# Designing a minibinder against a DUF4269 protein

A proline at the start of a helix, its ring followed by a valine and a run of amide side chains, marks this site on a DUF4269 domain-containing protein from Bacteroidota. Facing it is a 71-residue minibinder with two helices. Binding was never measured, so every structure and outcome here comes from computational prediction.

Target sequence: MLASLLHFTGMIPIDFTHIDYLRSGNLRQQEAYTALSTIGIMDLLGSYMPLLAGTIPLGIDVPGSDSDILCYRTDGDGFATTLRQHFGHYKGFAIDHVQTMQGLATTACFIAHGFTIEVFGQAVPSQEQLGYRHMLVEHRLLEEHGPVFRQQIINLKISGLKTEPAFAQVLGLSGDPYQALLELE

Starting binder: MSEEKKEEIEKLKKAVQLAYNIFMNLMVARYLELVASGASPESLMFVEKVANAYDEFSNKMIQILQEEAEE

The two are predicted to dock like this:
Amino acid sequence: MLASLLHFTGMIPIDFTHIDYLRSGNLRQQEAYTALSTIGIMDLLGSYMPLLAGTIPLGIDVPGSDSDILCYRTDGDGFATTLRQHFGHYKGFAIDHVQTMQGLATTACFIAHGFTIEVFGQAVPSQEQLGYRHMLVEHRLLEEHGPVFRQQIINLKISGLKTEPAFAQVLGLSGDPYQALLELE
Amino acid sequence: MSEEKKEEIEKLKKAVQLAYNIFMNLMVARYLELVASGASPESLMFVEKVANAYDEFSNKMIQILQEEAEE
């Protein structure tokens, strides 16, 4: 299929708002597509503007990386109820509430089909959430720099760095890595 | 397609991905050696060109195996 070859050459931008691009990606991305499709999670969360984010879409995941799904919810209790109804039967299912820079988030974590899945909902439209914005900047940087840069990021993450600190270190950025990457938008 | 063929295709995909990881770590090591020695931008660019060529080759091998799995 020409679409996946064109993505590797940078001729067709990836549409990160749908998971279809995972089908033509690396092996872990293909496994993620199958897992998410079998769970049906993107459809089940359809009213919450779900976006797959994190390192698997970028091809920089390491052993133990989660599948992060960002959601927009306006009712935290209703969202938590929906998460429990759809996913409460999966191993390790737990709901929590965490304070972020963009407000209170409701999270669910569970294990399915060889993935640790984390759902993350807050009162910010999903495409405006920092996790998604960071992923888009990181994707562009990976495309601009190439596979040596990508492998340097992966190696730092294996050594224990989080994603944004790893990018900041290889690029020589000063200050808070999360803010510094946003300045490259 | 038999289950044996499906398993063989997955083994080959895994082999390609393992080889990619090994090769790219050799490229990172060489890149960092050149940076440490003060090598020219041209020397760094050659390492990047070799890495890019291998990346394209690896992606094509995975594409071939994926197409075979869909038959």
């Amino acid at each position: 299929m020409l679409a996946s070859l064109l993505h590797f050459t940078g001729m067709i931008p990836i549409d990160f708002t749908h998971i279809d691009y995972l089908r033509s990606g690396n092996l872990r991305q293909q496994e993620a597509y199958t897992a998410l499709s079998t769970i049906g999670i993107m459809d089940l969360l359809g009213s919450y503007m779900p976006l797959l984010a994190g390192t698997i879409p970028l091809g920089i995941d390491v052993p133990g990386s989660d599948s992060d799904i960002l959601c927009y919810r306006t009712d935290g209790d209703g969202f938590a109820t929906t998460l429990r109804q759809h996913f409460g039967h999966y191993k390790g299912f737990a709901i929590d509430h965490v304070q972020t820079m963009q407000g209170l988030a409701t999270t669910a974590c569970f294990i399915a089909h060889g993935f640790t899945i984390e759902v993350f909902g807050q009162a910010v439209p999903s495409q405006e959430q920092l996790g998604y914005r960071h992923m888009l900047v990181e994707h562009r940087l990976l495309e601009e720099h190439g596979p040596v840069f990508r492998q340097q990021i992966i190696n730092l993450k294996i050594s224990g760095l989080k994603t944004e600190p790893a990018f900041a270190q290889v690029l020589g950025l000063s200050g808070d890595p999360y803010q510094a990457l946003l300045e490259l938008e | 397609m038999s289950e044996e063929k499906k398993e063989e295709i997955e083994k080959l995909k895994k082999a390609v991905q393992l080889a990619y990881n090994i090769f790219m770590n050799l490229m990172v090591a060489r890149y960092l050696e050149l940076v440490a020695s003060g090598a020219s931008p041209e020397s760094l660019m050659f390492v990047e060109k070799v890495a890019n060529a291998y990346d394209e080759f690896s992606n094509k091998m995975i594409q071939i195996l994926q197409e075979e799995a869909e038959e």

Each round edits the working design, meaning the best binder so far. Residues belong to the binder unless marked as the target's.

## Round 1

What do Q17Y, N25T and Q66N do? In helix 1, Q17 lies against target L27, while N25 meets target Q151 and hydrogen-bonds to target N155. Q66, in helix 2, grazes target Q30.

The variant underperforms badly in silico, with no reliable binding mode. Threonine may fall short of asparagine's hydrogen bond, though any of the edits could be responsible.

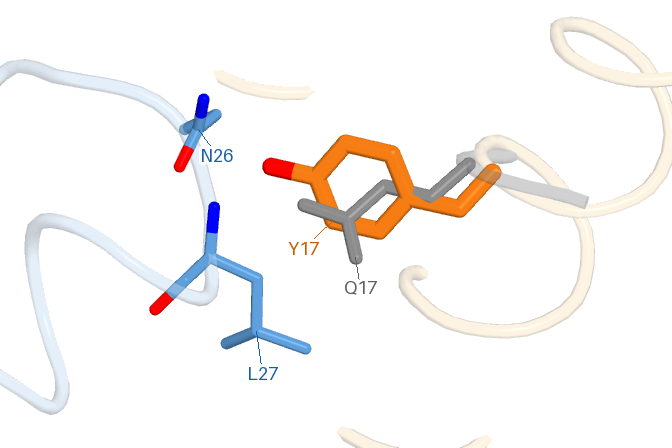
Q17Y, overlaid on the earlier pose near target N26 and L27, with the old side chain gray, the new one orange and target residues blue. These views use one predicted model apiece and draw its polar contacts as dashes; the text follows the consensus of the predictions, so the two can differ.

## Round 2

How do E10Q, N52I and Q63E fare? E10 brushes target L27, N52 in helix 2 rests on target P147, and Q63 has no regular partner.

They are predicted to diminish binding sharply, leaving placement uncertain. Branched isoleucine may fit the proline poorly, but the shifted charges could also matter.

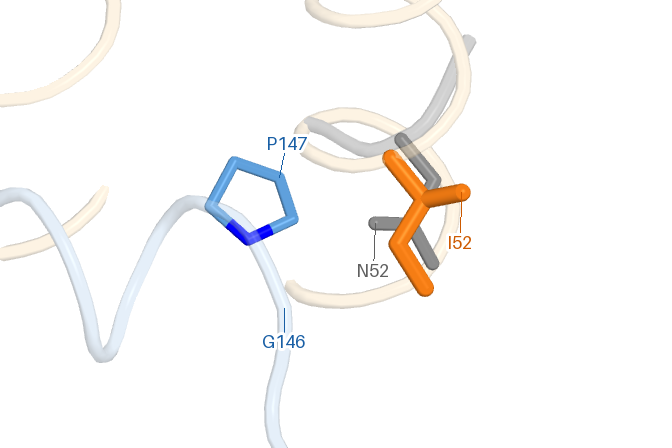
N52I, overlaid on the earlier pose near target G146 and P147.

## Round 3

What follows from K13L, Q66S and E67F? K13 in helix 1 touches target L27 and hydrogen-bonds to target Q30, which Q66 skims. E67 makes no lasting contact.

The set is expected to hurt greatly, and no dependable complex emerges. Leucine can cover a hydrophobic neighbour but lacks lysine's hydrogen-bonding tip, one possible cost.

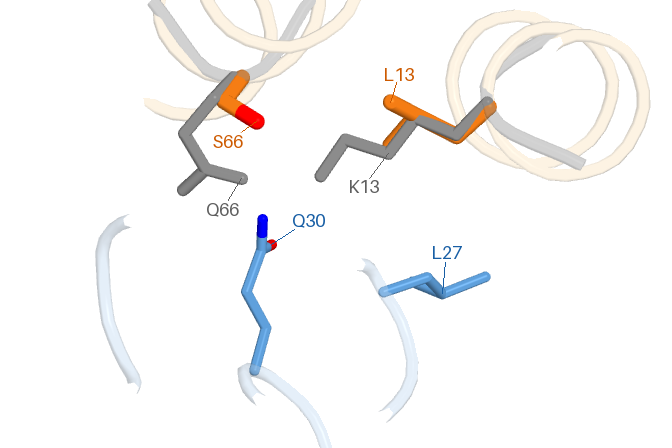
Q66S and K13L, overlaid on the earlier pose near target L27 and Q30.

## Round 4

What happens with Q17L, M24Q and N25H? Along helix 1, Q17 meets target L27, M24 spans target P147 and Q151, and N25 engages target Q151 and N155.

Predicted binding is greatly diminished, with no trustworthy pose. Polar glutamine may cover the proline ring less well than methionine, and histidine may not reproduce asparagine's geometry.

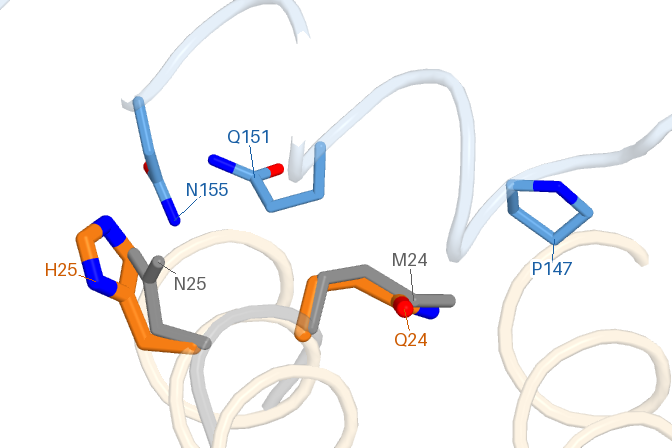
M24Q and N25H, overlaid on the earlier pose near target P147, Q151 and N155.

## Round 5

How does the design take E10W, K13Y and N25L? E10 and K13 border target L27. K13 also hydrogen-bonds to target Q30, as N25 does to target N155.

It underperforms by a wide margin in silico and cannot be placed reliably. Leucine's side chain forms no hydrogen bonds, and the added rings may be awkward to accommodate.

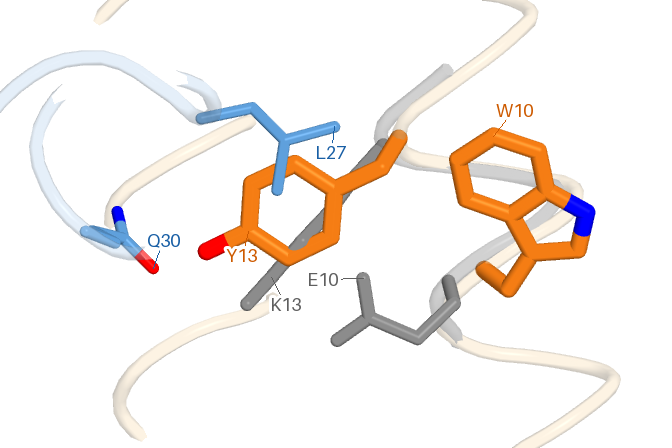
K13Y and E10W, overlaid on the earlier pose near target L27 and Q30.

## Round 6

What about A51D, Q63T and Q66F, all in helix 2? A51 lightly touches target P147 and V148, Q63 has no settled contact, and Q66 grazes target Q30.

Together they are expected to hurt severely, leaving the pose unresolved. A charge beside nonpolar proline and valine could be costly, as could the bulk at 66.

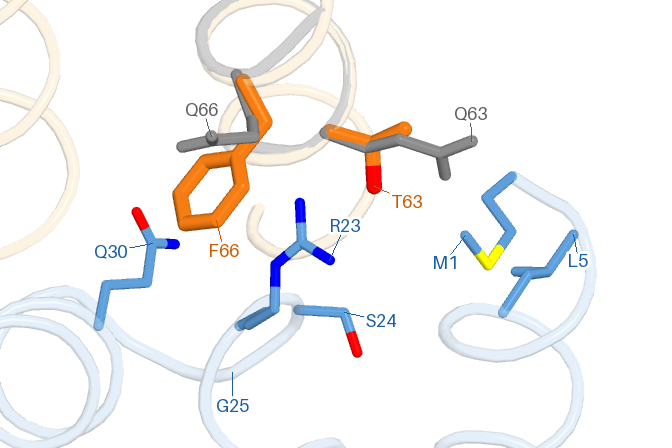
Q66F and Q63T, overlaid on the earlier pose near target R23, S24, G25 and Q30.

## Round 7

Where do Y31W, D55W and Q63L lead? Y31 in helix 1 rests on target V148, D55 in helix 2 on target P147, and Q63 remains unpartnered.

Predicted binding is about unchanged, so the edits are not kept. W31 retains target V148 and adds target Q152, W55 stays on the proline, and L63 finds no partner. E48 gains contacts with target G146 and V148. Large rings apparently fit here, without net benefit.

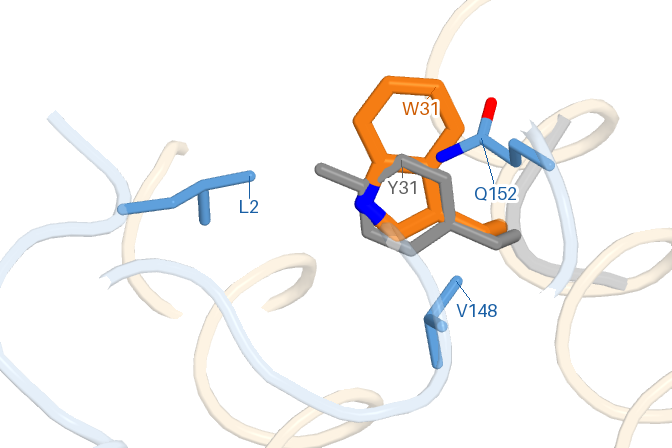
Y31W beside target V148 and Q152.

## Round 8

What is the effect of K13W, V28S and N59M? K13 meets target L27 and Q30, V28 in helix 1 sits against target Q151 and Q152, and N59 in helix 2 touches target F8.

A steep drop in binding is predicted, with no credible pose. Serine offers less nonpolar surface than valine, which may leave the glutamines poorly covered.

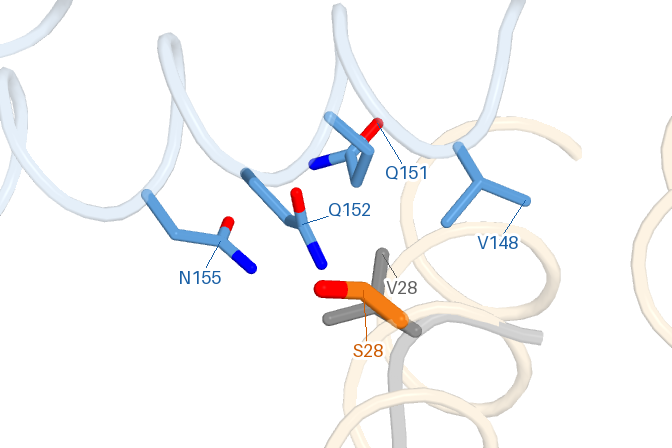
V28S beside target V148, Q151, Q152 and N155.

## Round 9

How do E56K, Q66V and E67D play out in helix 2? Neither glutamate has a steady partner, and Q66 only skims target Q30.

This variant far outperforms the start in silico and becomes the working design. V66 now sits against target Q30, while K56 and D67 stay unpartnered. The binder shifts: E48 meets target H145 and G146 and hydrogen-bonds to the backbone of target V148, while K13 loses its hydrogen bond. Compact, nonpolar valine may seat better than glutamine, but the altered charge could contribute too.

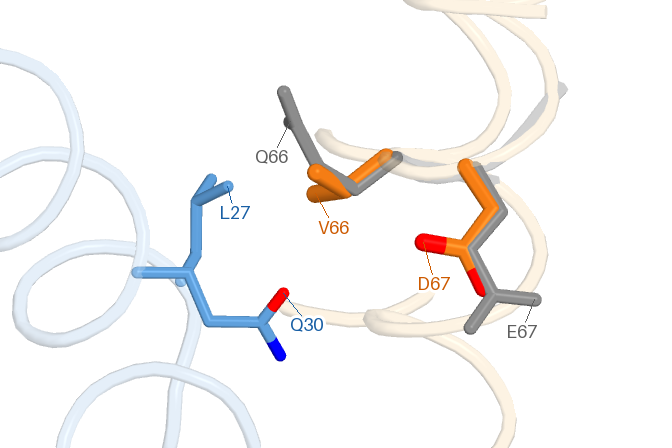
Q66V and E67D near target L27 and Q30, with the old binder overlaid on the new pose.

## Round 10

What comes of V28L, E48G and N59I? V28 contacts target Q151 and Q152, and N59 now touches target G25. E48, in helix 2, lies along target H145, G146 and V148, hydrogen-bonding to the backbone of target V148 and F149.

The edits are expected to hurt heavily, and the pose becomes uncertain. Backbone NH groups at a helix's start welcome a carboxylate, which glycine cannot supply. Leucine may also crowd position 28.

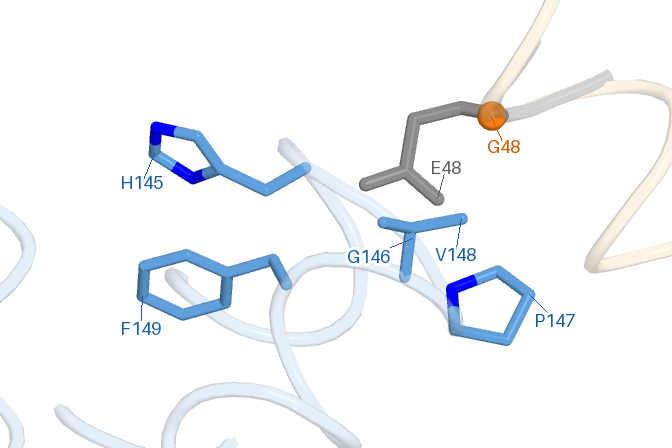
E48G, overlaid on the earlier pose near target H145 through F149.

## Round 11

How do K13Y, Y20K and E48H compare? K13 touches target L27, Y20 in helix 1 hydrogen-bonds to target R150, and E48 holds the backbone of target V148 and F149.

They underperform markedly in silico. In a shifted pose, Y13 hydrogen-bonds to the backbone of target G25, N26 and L27, and E70 pairs with target R23. However, K20 has no steady partner, H48 retains only a touch on target V148, and Q17, N59 and I62 lose contacts. The losses seem to outweigh the new bonds.

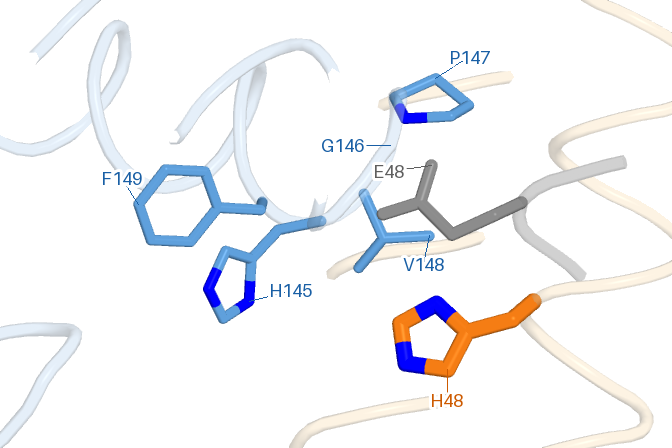
E48H beside target H145 through F149.

## Round 12

What do Y20P, E48D and N59E bring? Y20 bonds to target R150, E48 to the backbone of target V148 and F149, and N59 lies on target G25.

They are predicted to diminish binding drastically, with no convincing complex. Proline may disrupt helix 1, and aspartate keeps glutamate's charge but has less reach.

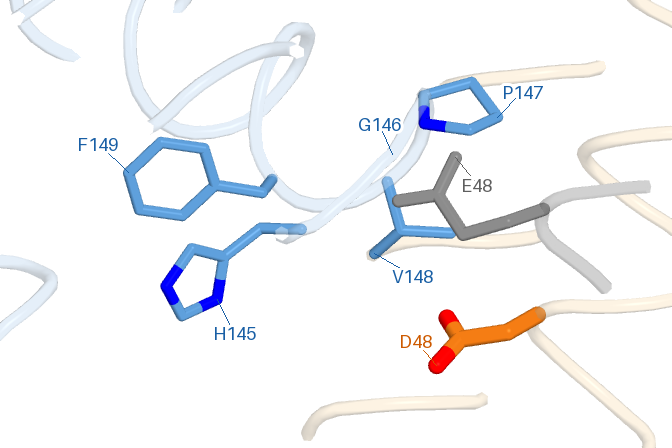
E48D beside target H145 through F149.

## Round 13

What results from N52L, D55G and N59S? N52 and D55 both rest on target P147, D55 also forms a salt bridge with target R150, and N59 touches target G25.

In silico the variant greatly underperforms, lacking a reliable pose. Glycine removes the side chain covering the proline, along with its charge, and may loosen helix 2.

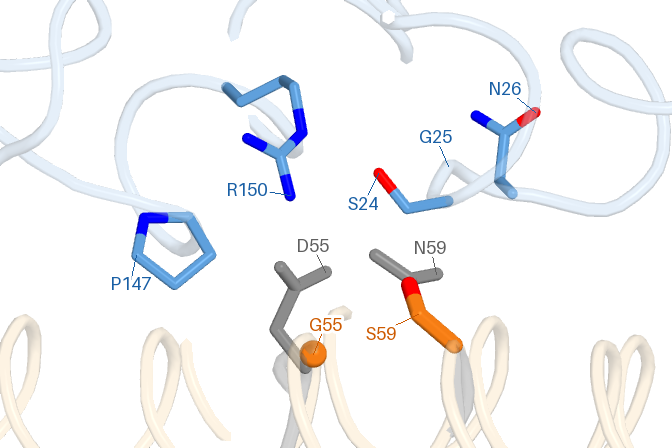
N59S and D55G, overlaid on the earlier pose near target S24, G25, P147 and R150.

## Round 14

How do Q17D, V50T and I62M fare? Q17 contacts target L27. In helix 2, V50 has no regular partner and I62 lies against target L27 and Q30.

The set is predicted to boost binding, and it becomes the working design. D17 keeps target L27, T50 stays unpartnered, and M62 only brushes target G25, L27 and Q30. As the pose shifts, K13 regains its hydrogen bond to target Q30 and K14 reaches target L27, while N25 and E48 give up some packing. The lysines' closer fit may explain the gain, which no single edit can claim.

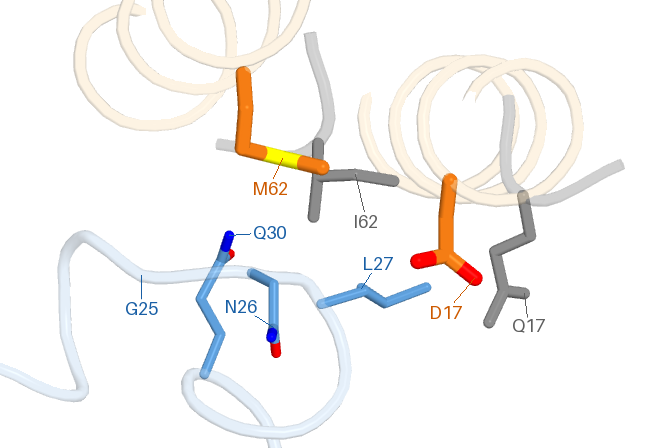
I62M and Q17D beside target G25, N26, L27 and Q30.

## Round 15

What changes with V35L, K56A and E70D? V35 in helix 1 and K56 lack steady contacts, while E70, at the end of helix 2, forms a salt bridge with target R23.

The variant performs about equally in silico, and the working design stands. D70 keeps the bridge, A56 touches target F8, and L35 remains unpartnered. Either acid seems able to reach the flexible arginine.

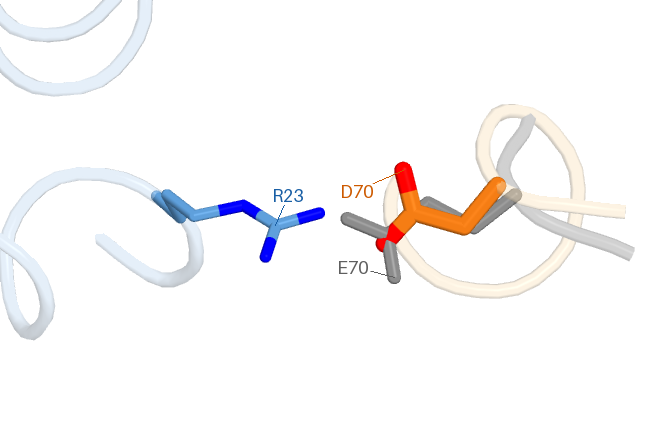
E70D beside target R23.

## Round 16

What about Y20F, D55F and M62R? Y20 now grazes target P147, D55 rests on it, and M62 skims target G25, L27 and Q30.

The combination is expected to hurt substantially, with placement unresolved. An aromatic at 55 was tolerated in round 7, so suspicion leans toward arginine's charge near the leucine or the lost hydroxyl at 20.

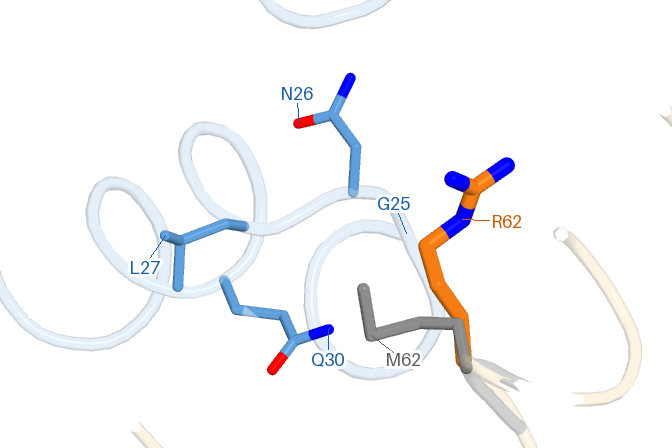
M62R beside target G25, N26, L27 and Q30.

## Round 17

Where do Y31E, M61L and V66T take the design? Y31 covers target V148, M61 in helix 2 has no steady contact, and V66 now meets target S24.

Predicted binding falls steeply, and no dependable pose remains. Glutamate puts a charge against a valine that both tyrosine and tryptophan could cover, a plausible cause.

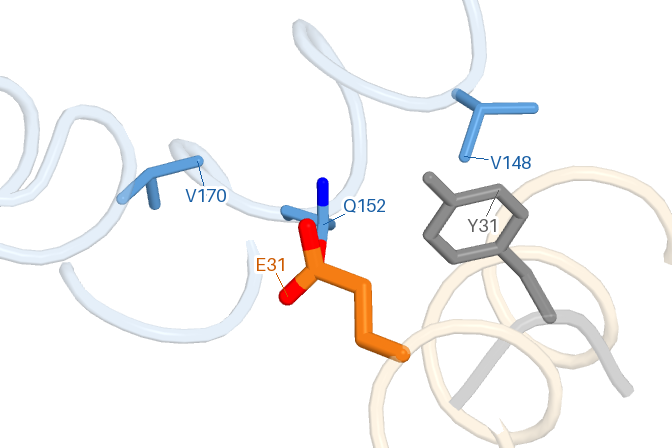
Y31E, overlaid on the earlier pose near target V148, Q152 and V170.

## Round 18

What is the effect of K13S, L32M and E48Q? K13 lies against target L27 and Q30, hydrogen-bonding to the latter. L32 in helix 1 grazes target Q152, and E48 now only brushes target V148.

The variant underperforms in silico and is set aside. S13 hardly reaches target L27 and loses target Q30, while M32 and Q48 make only light contacts. N25 regains packing against target Q151, but V66 leaves target S24. Serine is probably too short to replace lysine.

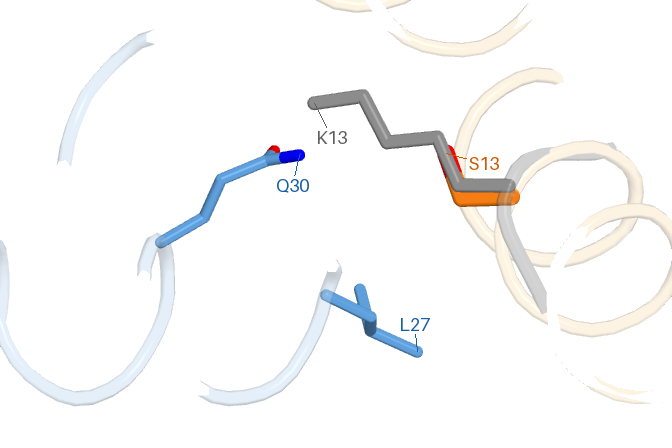
K13S beside target L27 and Q30.

## What this target wants from a binder

The best design comes from round 14 and carries E56K, Q66V and E67D together with Q17D, V50T and I62M. It far outperforms the start in silico, and its interface is predicted with confidence.

Final binder: MSEEKKEEIEKLKKAVDLAYNIFMNLMVARYLELVASGASPESLMFVEKTANAYDKFSNKMMQILVDEAEE

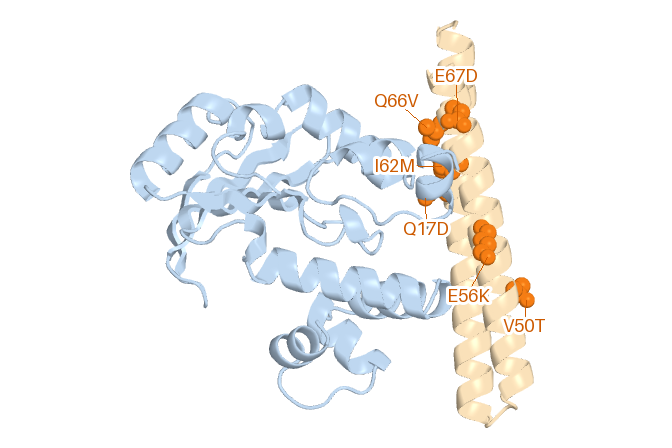
The final complex, with the target pale blue, the binder pale orange and side chains that differ from the start as orange spheres.

Because edits always came in groups, preferences at single positions remain inferences. Around target P147, V148, Q151 and Q152, the predictions favor nonpolar cover from M24, a compact V28 and an aromatic at 31. N25 supplies an amide that hydrogen-bonds to target Q151. N52 and D55 flank the proline, with tryptophan tolerated at 55. Glutamate is favored at 48, although its final contact is light.

Around target L27 and Q30, the predictions favor a long, hydrogen-bonding lysine at 13, supported by K14 and a short D17. N59 and Q63 meet target F8, a small nonpolar V66 meets target S24, and either acid at 70 pairs with target R23.

The predictions argue against replacing K13, Y20, N25, E48, N52 or N59, since every variant that did so underperformed. They also discourage helix-breaking residues within the interface and new charges at 31, 51 or 62, beside the target's nonpolar side chains.